# Substitutions in a minibinder against Brachyspira hyodysenteriae adenine phosphoribosyltransferase

The starting design was a 69-residue minibinder with two helices and two strands, seated along an exposed strand of adenine phosphoribosyltransferase from Brachyspira hyodysenteriae. Every structure and outcome here reflects a computed view of the interface rather than a laboratory measurement.

Target sequence: MELKDYIRNIQDYPKKGILFRDITTLLQNKDAFKYAIDKMAEQISSEKIDYIVGAESRGFLIGSALAYKLNCGFIPVRKKGKLPYKTISEEYALEYGTDTLYMHEDAIKKGERVLIVDDLIATGGTALAMIKMVEKLEGIVVGSSFLIELKELNGRKEIEKYPVNVLIEY

Starting binder: MSRAEIRRRIAEILRRARREAREAGEDDDDLGIYVVLNPDGTEAMPMAAPPGAATPEALDEIIDLVRNN

This is the structural model for those sequences.
């Protein structure tokens, strides 16, 4: 199965001169979505995984499905004001800006094993921030997994201390 | 201008647009990837934008930057 065939290209959206690669058509197709999640699961070594950590909102879609496939828990990382209760935070630098992400301070116990998951890796900043938050709680990052990589942005370099798996490359 | 320099300038444009969107309380989250097109319709450069950063003004600036370099 060629997954790129399930990504809809919308010419001149949101304006003339832009092509938008829409991943909603991949998510909507039951065969493509299942294949993508199954392939992402196959790429992950046979290590025990206690949790998947995924960032709001796009990382929730892939991350929760993969957590179900791997039979582990899912921990959301969200923007300011979106998580009630006590949190830790990490400010992260991207090639094109900074932002702050939050995770529950009690999400991970010392020594628990965590996979970082997102739909896309571009500059790597979101993934690096999630790694740092897991390590603040003394969790063990076992790797990261993404549906799509924008290779030109070289975000992989920021996080390659740990295994990096991607399924689709642009 | 080098492709790396173009990328750095795109990042500056997106960072400014993101900051303005956050100050205005606008925080859209598109499920996709933006690709700048050459005038002939071929693909020039892919990019990711943080929520709210892909404003019409930012995209105009980015399109001009990529097409003129």
């Amino acid at each position: 199965m060629e997954l790129k065939d399930y990504i809809r290209n919308i010419q001149d959206y949101p304006k003339k001169g832009i092509l938008f690669r829409d991943i909603t058509t991949l998510l909507q197709n039951k065969d493509a979505f299942k294949y993508a999640i199954d392939k992402m699961a196959e790429q992950i070594s046979s290590e025990k995984i206690d949790y998947i950590v995924g960032a709001e909102s796009r990382g929730f879609l892939i991350g929760s499905a993969l957590a179900y496939k791997l039979n582990c828990g899912f921990i959301p990382v969200r923007k300011k004001g979106k998580l009630p209760y006590k949190t830790i935070s990490e400010e992260y630098a991207l090639e094109y800006g900074t932002d702050t992400l939050y995770m529950h301070e009690d999400a991970i116990k010392k020594g628990e094993r965590v996979l970082i998951v997102d739909d896309l890796i571009a500059t790597g900043g979101t993934a690096l921030a999630m790694i740092k938050m897991v390590e603040k709680l003394e969790g063990i990052v076992v790797g990261s997994s993404f549906l799509i990589e924008l290779k030109e942005l070289n975000g992989r370099k920021e996080i390659e201390k740990y295994p990096v798996n991607v399924l689709i490359e642009y | 201008m080098s492709r790396a320099e173009i990328r750095r300038r795109i990042a500056e444009i997106l960072r400014r647009a993101r900051r303005e969107a956050r100050e205005a309380g606008e925080d859209d989250d598109d499920l996709g990837i933006y690709v700048v097109l050459n005038p002939d319709g071929t693909e020039a450069m892919p990019m990711a934008a943080p929520p709210g950063a892909a404003t019409p003004e930012a995209l105009d600036e980015i399109i001009d930057l990529v097409r003129n370099n």

The binder's first strand paired with the target through backbone hydrogen bonds, from Ile33, Val35 and Leu37 to the target's Arg21, Leu19 and Gly17. Its first helix lay against target Glu152 and the Tyr96 loop, and its second covered target Lys15 and Ile18. All substitutions were in the binder, each variant being made from the running best.

## Variant 1

Asparagine went in place of Leu14, which packed against target Tyr96, and glutamate in place of both Gly32 and Tyr34 in the first strand. Gly32 had only brushed the target, while Tyr34 covered target Pro14, Ile18 and Phe20.

Predicted binding was greatly reduced, and the starting design stayed. The complex could not be placed reliably, so new contacts were unknown. Burying two carboxylates along the pairing strand may have been costly.

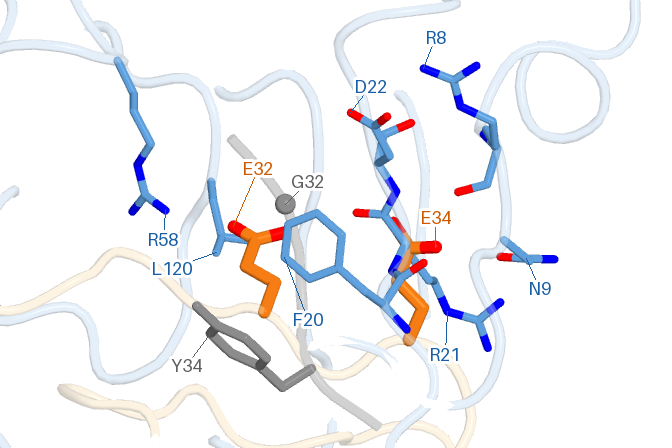
Glutamates in place of Gly32 and Tyr34, overlaid on the earlier pose near target Phe20, Arg21 and Arg58, with old side chains gray, new ones orange and target residues blue. These views use one predicted model apiece and draw its polar contacts as dashes; the text goes by what most predictions agree on, which may be fewer bonds.

## Variant 2

This variant had alanine in place of Leu14 and leucine in place of both Arg18 and Glu43. Leu14 had touched target Tyr96, and the other two formed salt bridges with target Asp99 and Arg21, respectively.

Predicted affinity was lower, so none was kept. Ala14 and Leu18 made no lasting contact, and Leu43 merely grazed the target. Losing both bridges and some packing probably contributed.

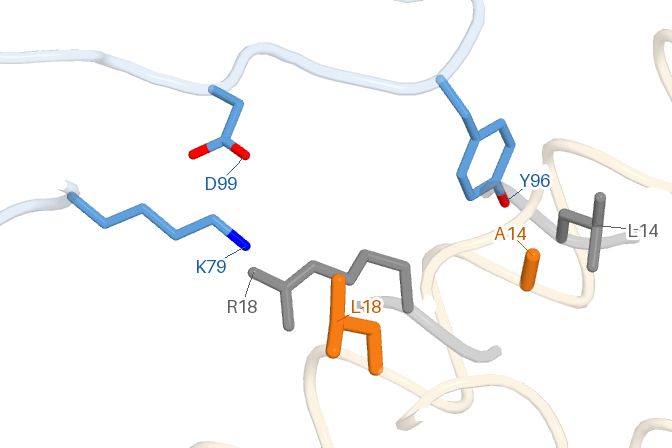
Leucine in place of Arg18 and alanine in place of Leu14, with target Lys79, Tyr96 and Asp99.

## Variant 3

Glutamate went in place of Asp30, in the loop before the first strand. The aspartate had rested on target Phe20 and made a backbone hydrogen bond to target Arg58.

Predicted binding was greatly improved, making this the running best. Glu30 kept both contacts and added a hydrogen bond to target Tyr13. The extra methylene likely let the same charge reach a new partner.

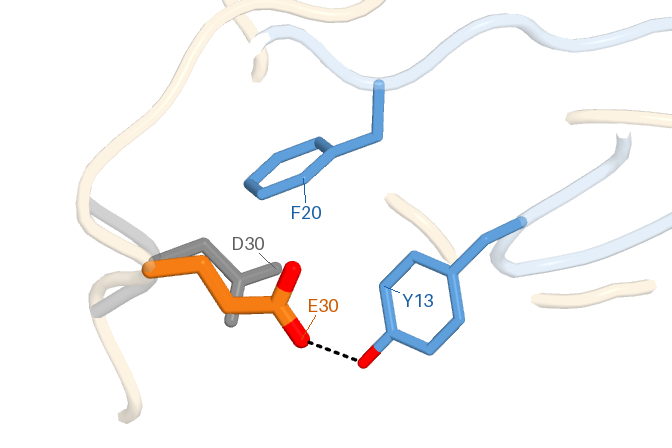
Glutamate in place of Asp30, with target Tyr13 and Phe20.

## Variant 4

The substitutions were histidine in place of loop residue Pro51 and, in the second helix, arginine in place of Asp60 and glycine in place of Arg67. Asp60 had formed a salt bridge with target Lys15; the others hardly reached the target.

Predicted binding was reduced, and variant 3 stood. His51 met target Leu94, but Arg60 put a positive charge beside target Lys15. That repulsion, or glycine loosening the helix, could explain the decline.

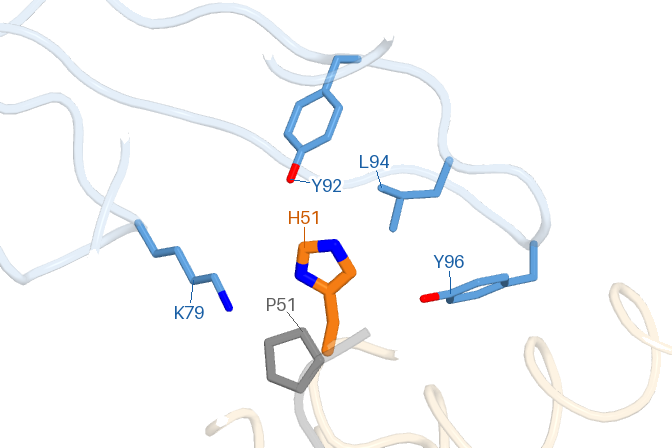
Histidine in place of Pro51, with target Lys79, Tyr92, Leu94 and Tyr96.

## Variant 5

Aspartate went in place of Glu43, leucine in place of Ala48 and lysine in place of Asp60. On the target, Glu43 had engaged Leu19 and Arg21, Ala48 had skimmed Leu120, Ala122 and Leu150, and Asp60 had paired with Lys15.

With much lower predicted affinity, the variant was dropped. Leu48, in the second strand, now packed against its three neighbors. However, Asp43 kept only its salt bridge and Lys60 could not pair with another lysine, losses that may have outweighed the added packing.

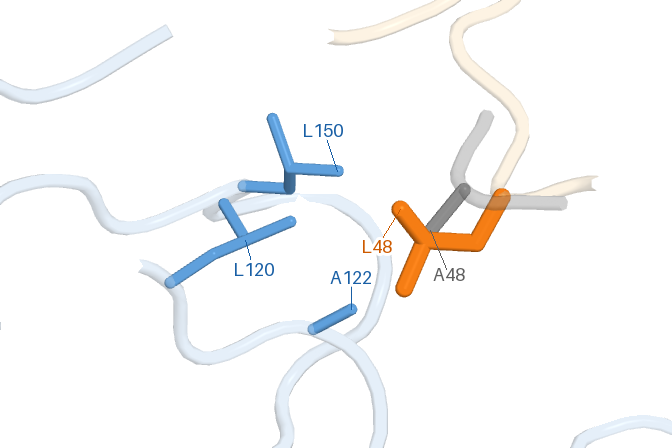
Leucine in place of Ala48, with target Leu120, Ala122 and Leu150.

## Variant 6

The only substitution was phenylalanine in place of Tyr34, the ring lying over target Pro14, Ile18 and Phe20.

Predicted binding was sharply reduced, so tyrosine stayed. Phe34 retained that packing and even reached target Tyr13, though binder Arg18 lost its bridge to target Asp99. The hydroxyl appeared to matter, but the local contacts did not show why.

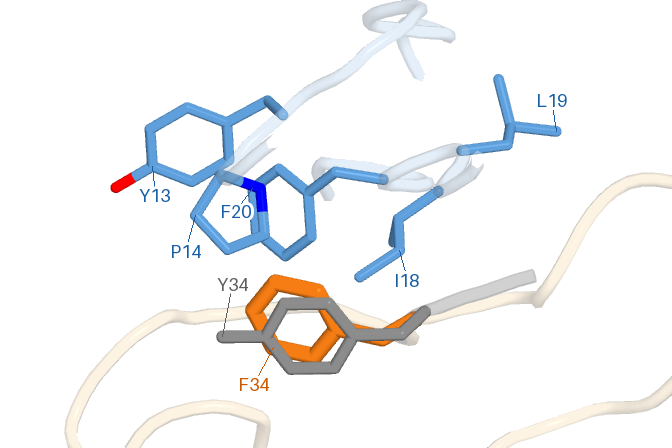
Phenylalanine in place of Tyr34, with target Tyr13, Pro14, Ile18 and Phe20.

## Variant 7

This variant carried phenylalanine in place of Leu14, arginine in place of Pro51 and lysine in place of Arg67. Leu14 had leaned on target Tyr96, while Pro51 and Arg67 grazed target Lys79 and Gly17.

Predicted affinity came out lower than for variant 3. Phe14 still met target Tyr96, but Arg51 pressed against the like-charged target Lys79, and binder Glu30 lost its bond to target Tyr13. Either effect might have hurt.

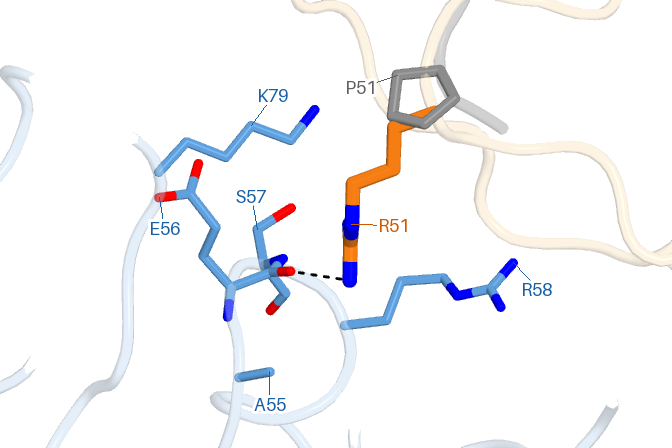
Arginine in place of Pro51, with target Ser57, Arg58 and Lys79.

## Variant 8

Lysine went in place of Arg7, threonine in place of Ile33 and valine in place of Leu37. Arg7 had bridged to target Glu152, Ile33 sat among target Leu120, Ile148, Leu150 and Tyr170, and Leu37 covered target Gly17 through Leu19.

Predicted binding was greatly reduced, and nothing was carried forward. The strand's hydrogen bonds survived, but the salt bridge disappeared, Thr33 lost target Tyr170, and Val37 touched only target Gly17. Backbone pairing apparently needed side-chain support.

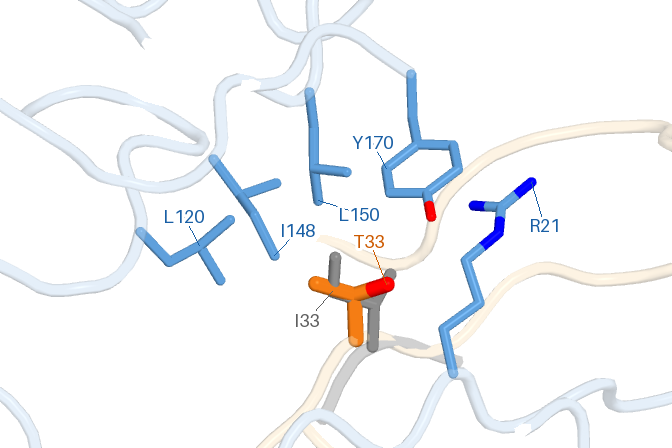
Threonine in place of Ile33, with target Leu120, Ile148, Leu150 and Tyr170.

## Variant 9

Phenylalanine went in place of Asp29, a loop residue then salt-bridged to target Arg58.

The result was lower predicted affinity, and aspartate was retained. The ring lay against target Ser57 and Arg58, probably a poor exchange for a charge pair on this polar surface.

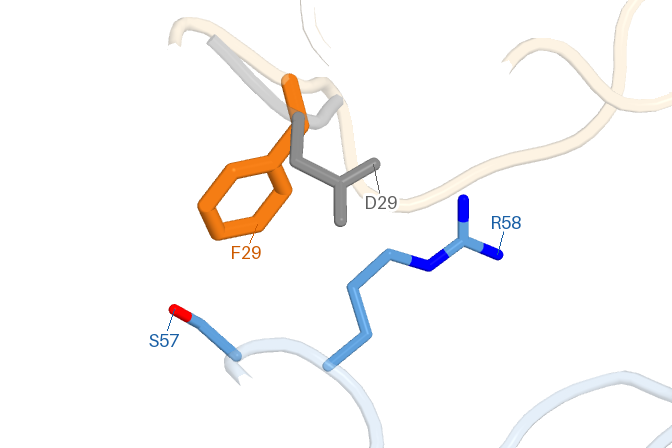
Phenylalanine in place of Asp29, with target Ser57 and Arg58.

## Variant 10

Leucine went in place of Ile33, within the hydrophobic pocket of target Leu120, Ile148, Leu150 and Tyr170.

Predicted affinity was much lower, so isoleucine stayed. Leu33 kept the backbone hydrogen bond but packed against target Arg21 instead of Leu120. Since the two side chains are isomers, shape was the likely issue; isoleucine's beta branching also suits a strand.

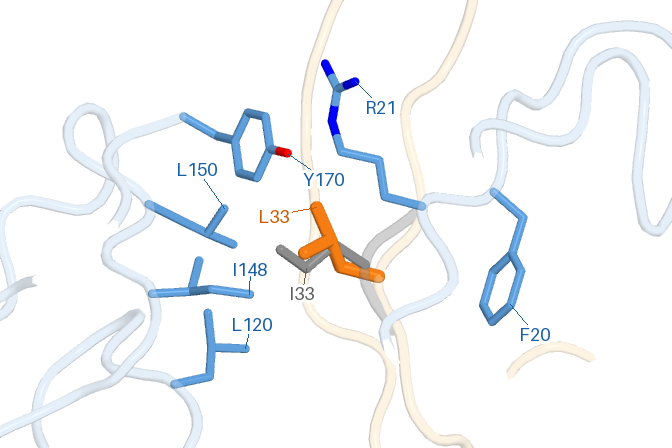
Leucine in place of Ile33, with target Arg21, Leu120, Ile148, Leu150 and Tyr170.

## Variant 11

This variant had histidine in place of Val35, a first-strand residue resting on target Leu19 and Arg21.

Predicted binding was strongly reduced, leaving variant 3 the running best. His35 kept the backbone pairing and hydrogen-bonded to target Arg21, but no longer packed against target Leu19. The ring may have been too bulky for this strand position.

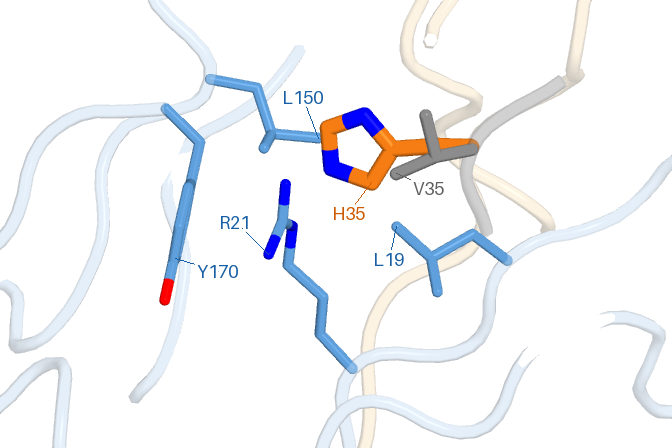
Histidine in place of Val35, with target Leu19, Arg21, Leu150 and Tyr170.

## Variant 12

Glutamate went in place of Arg19, threonine in place of Val35 and phenylalanine in place of Met47. Arg19, in the first helix, had no stable target partner; Val35 touched target Leu19 and Arg21; and Met47, in the second strand, skimmed target Leu150.

Predicted binding was improved, and all three entered the running best. Phe47 packed against target Ile18, while binder Arg18 and Glu30 gained hydrogen bonds to target Thr98 and Ser57. Thr35 kept only its backbone bond, suggesting that histidine's problem had been shape more than lost packing. The new aromatic contact plausibly helped, though the substitutions were not separated here.

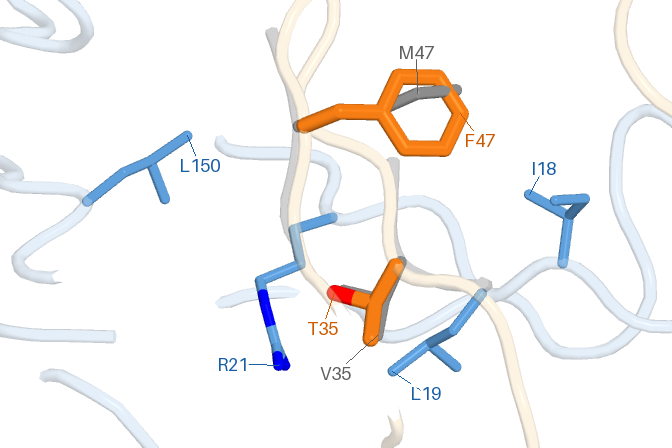
Threonine in place of Val35 and phenylalanine in place of Met47, with target Ile18, Leu19, Arg21 and Leu150.

## Variant 13

Isoleucine went in place of Phe47, which lay against target Ile18.

Predicted binding was essentially unchanged, and phenylalanine was kept. Ile47 gave up that contact and only brushed target Leu150, so the aromatic contact alone probably did not explain the previous gain.

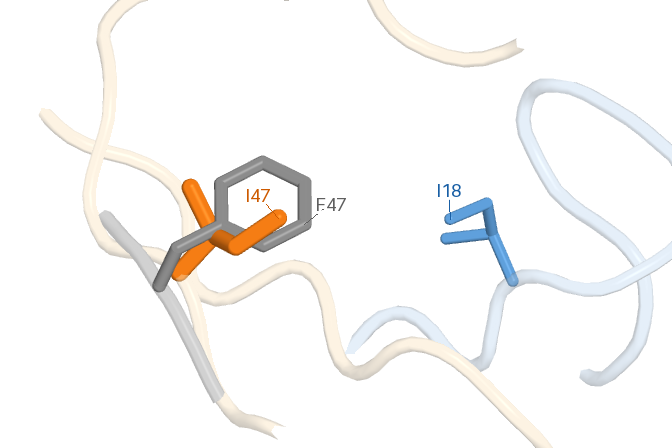
Isoleucine in place of Phe47, with target Ile18.

## Variant 14

The substitutions were glutamate in place of Asp29, tyrosine in place of Pro51 and serine in place of Asp60. By now Asp29 sat near the like-charged target Asp99, Pro51 had no regular partner, and Asp60 still bridged to target Lys15.

Predicted affinity was higher, and this became the running best. Tyr51 packed against target Phe20, Ser60 hydrogen-bonded to target Lys15, and Glu29 remained near target Asp99. Added ring packing with a polar partner preserved for the lysine was a plausible cause, but no single substitution could be credited.

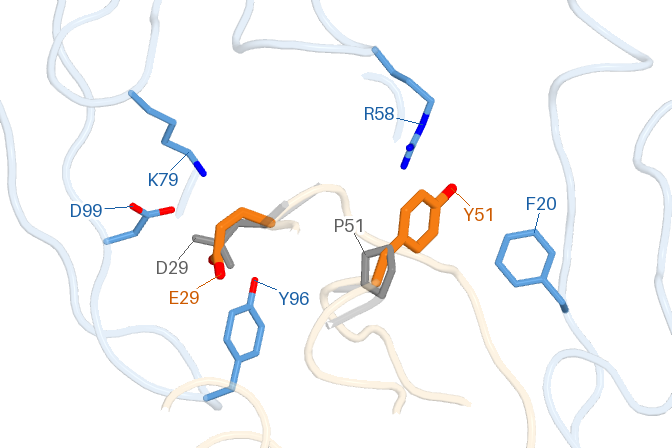
Glutamate in place of Asp29 and tyrosine in place of Pro51, with target Phe20, Arg58 and Asp99.

## Variant 15

Phenylalanine went in place of both Leu31 and Leu37, and isoleucine in place of Tyr51. Leu31 had touched target Tyr96 and Leu120, Leu37 target Gln11 and Gly17 through Leu19, and Tyr51 target Phe20.

Predicted binding was reduced, so variant 14 stood. Phe31 lost target Leu120, Phe37 traded target Leu19 for Asp12, and Ile51 made no lasting contact. The combined loss of hydrophobic packing was a likely reason.

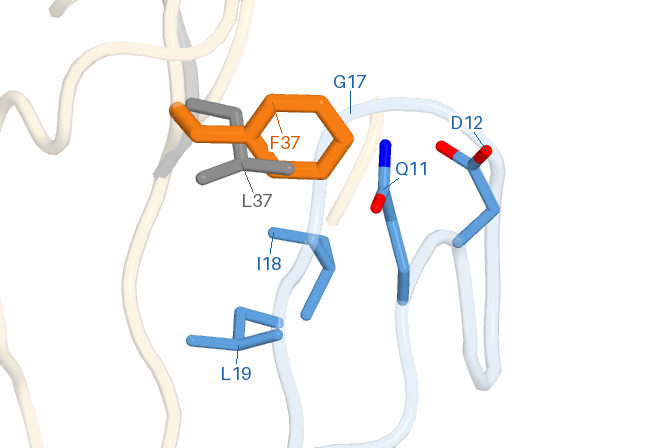
Phenylalanine in place of Leu37, with target Gln11, Asp12, Gly17, Ile18 and Leu19.

## Variant 16

This variant had lysine in place of Arg18, leucine in place of Glu30 and arginine in place of Tyr34. Arg18 had hydrogen-bonded to the target backbone at Tyr96 and Thr98, Glu30 engaged target Ser57 and Arg58, and Tyr34 covered target Pro14, Ile18 and Phe20.

Predicted affinity was far lower, and the variant was discarded. Lys18 exchanged its backbone partners for a bridge to target Asp99, Leu30 only packed against target Phe20, and Arg34 lost target Pro14. Missing polar bonds and a charge on a hydrophobic patch could both have contributed.

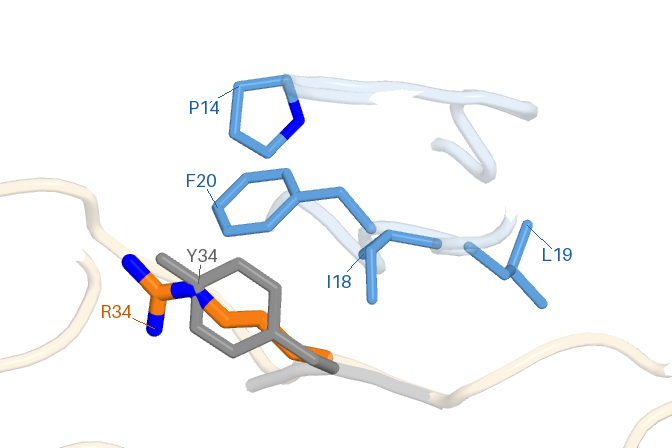
Arginine in place of Tyr34, with target Pro14, Ile18 and Phe20.

## Variant 17

Valine went in place of Ile63, a second-helix residue touching target Lys15, Gly17 and Ile18.

This left predicted binding about unchanged, and isoleucine stayed. Val63 lost only the target's Lys15, suggesting that this contact was dispensable.

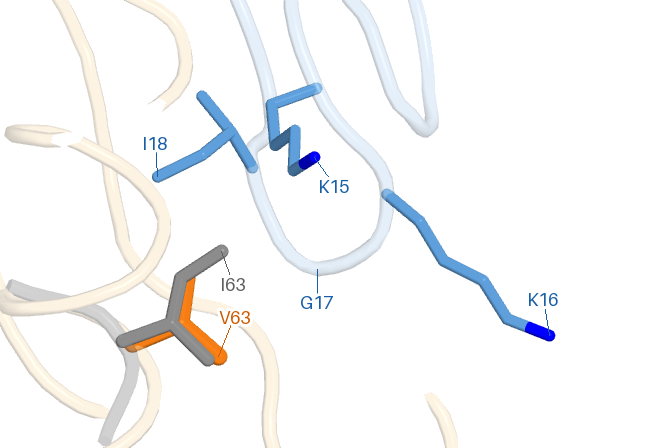
Valine in place of Ile63, with target Lys15, Gly17 and Ile18.

## Variant 18

Aspartate went in place of Glu30, phenylalanine in place of Leu37 and isoleucine in place of Pro50. Glu30 had engaged target Ser57 and Arg58, Leu37 covered target Gln11 and Gly17 through Leu19, and Pro50 rested on target Tyr96.

Predicted binding was greatly reduced, and none was kept. Asp30 still bonded to target Ser57 but lost the Arg58 salt bridge, and Ile50 scarcely reached target Tyr96. Phe37 retained leucine's partners and added target Asp12. A cost from the shorter acid would fit variant 3, although it was not isolated here.

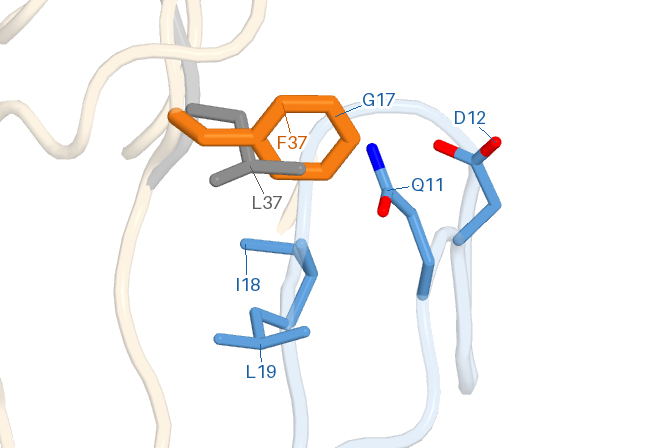
Phenylalanine in place of Leu37, with target Gln11, Asp12 and Gly17 through Leu19.

## The overall best and what the predictions favor

Variant 14 was the overall best, with a confidently modelled interface and much higher predicted affinity than the start. It accumulated Glu30 from variant 3, then Glu19, Thr35 and Phe47, and finally Glu29, Tyr51 and Ser60.

Final binder: MSRAEIRRRIAEILRRAREEAREAGEDDEELGIYTVLNPDGTEAMPFAAPYGAATPEALSEIIDLVRNN

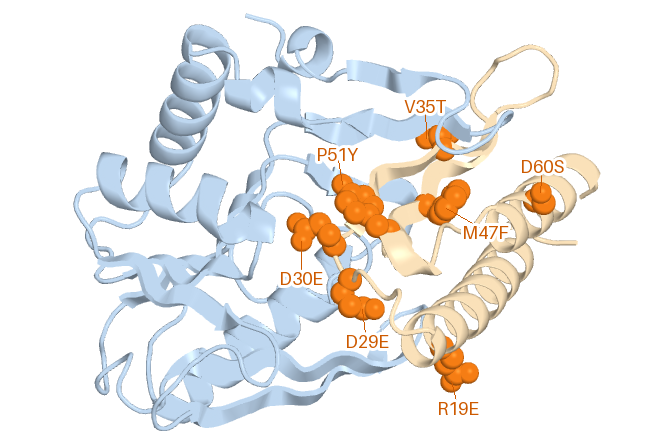
The final complex, with the target pale blue, the binder pale orange and side chains that differ from the start as orange spheres.

The predictions favored a binder strand paired with target Gly17 through Arg21 and carrying closely fitted side chains: isoleucine at 33 in the hydrophobic pocket, tyrosine at 34 over target Pro14, Ile18 and Phe20, and a small beta-branched residue at 35. Just before that strand, glutamate at 30 gave the clearest single gain in predicted binding.

Combined substitutions pointed less firmly to binder Leu37, Arg18 against the target's Tyr96 loop, Glu43 beside target Arg21, Tyr51 on target Phe20, and serine or aspartate at 60 facing target Lys15. Binder positions 47 and 63 each tolerated another hydrophobic residue.

The predictions disfavored histidine at 35, phenylalanine at 29, and variants that put charges on the strand at 32 or 34 or positive residues beside target Lys15 and Lys79. Even conservative substitutions at binder positions 33 and 34 sharply reduced predicted binding.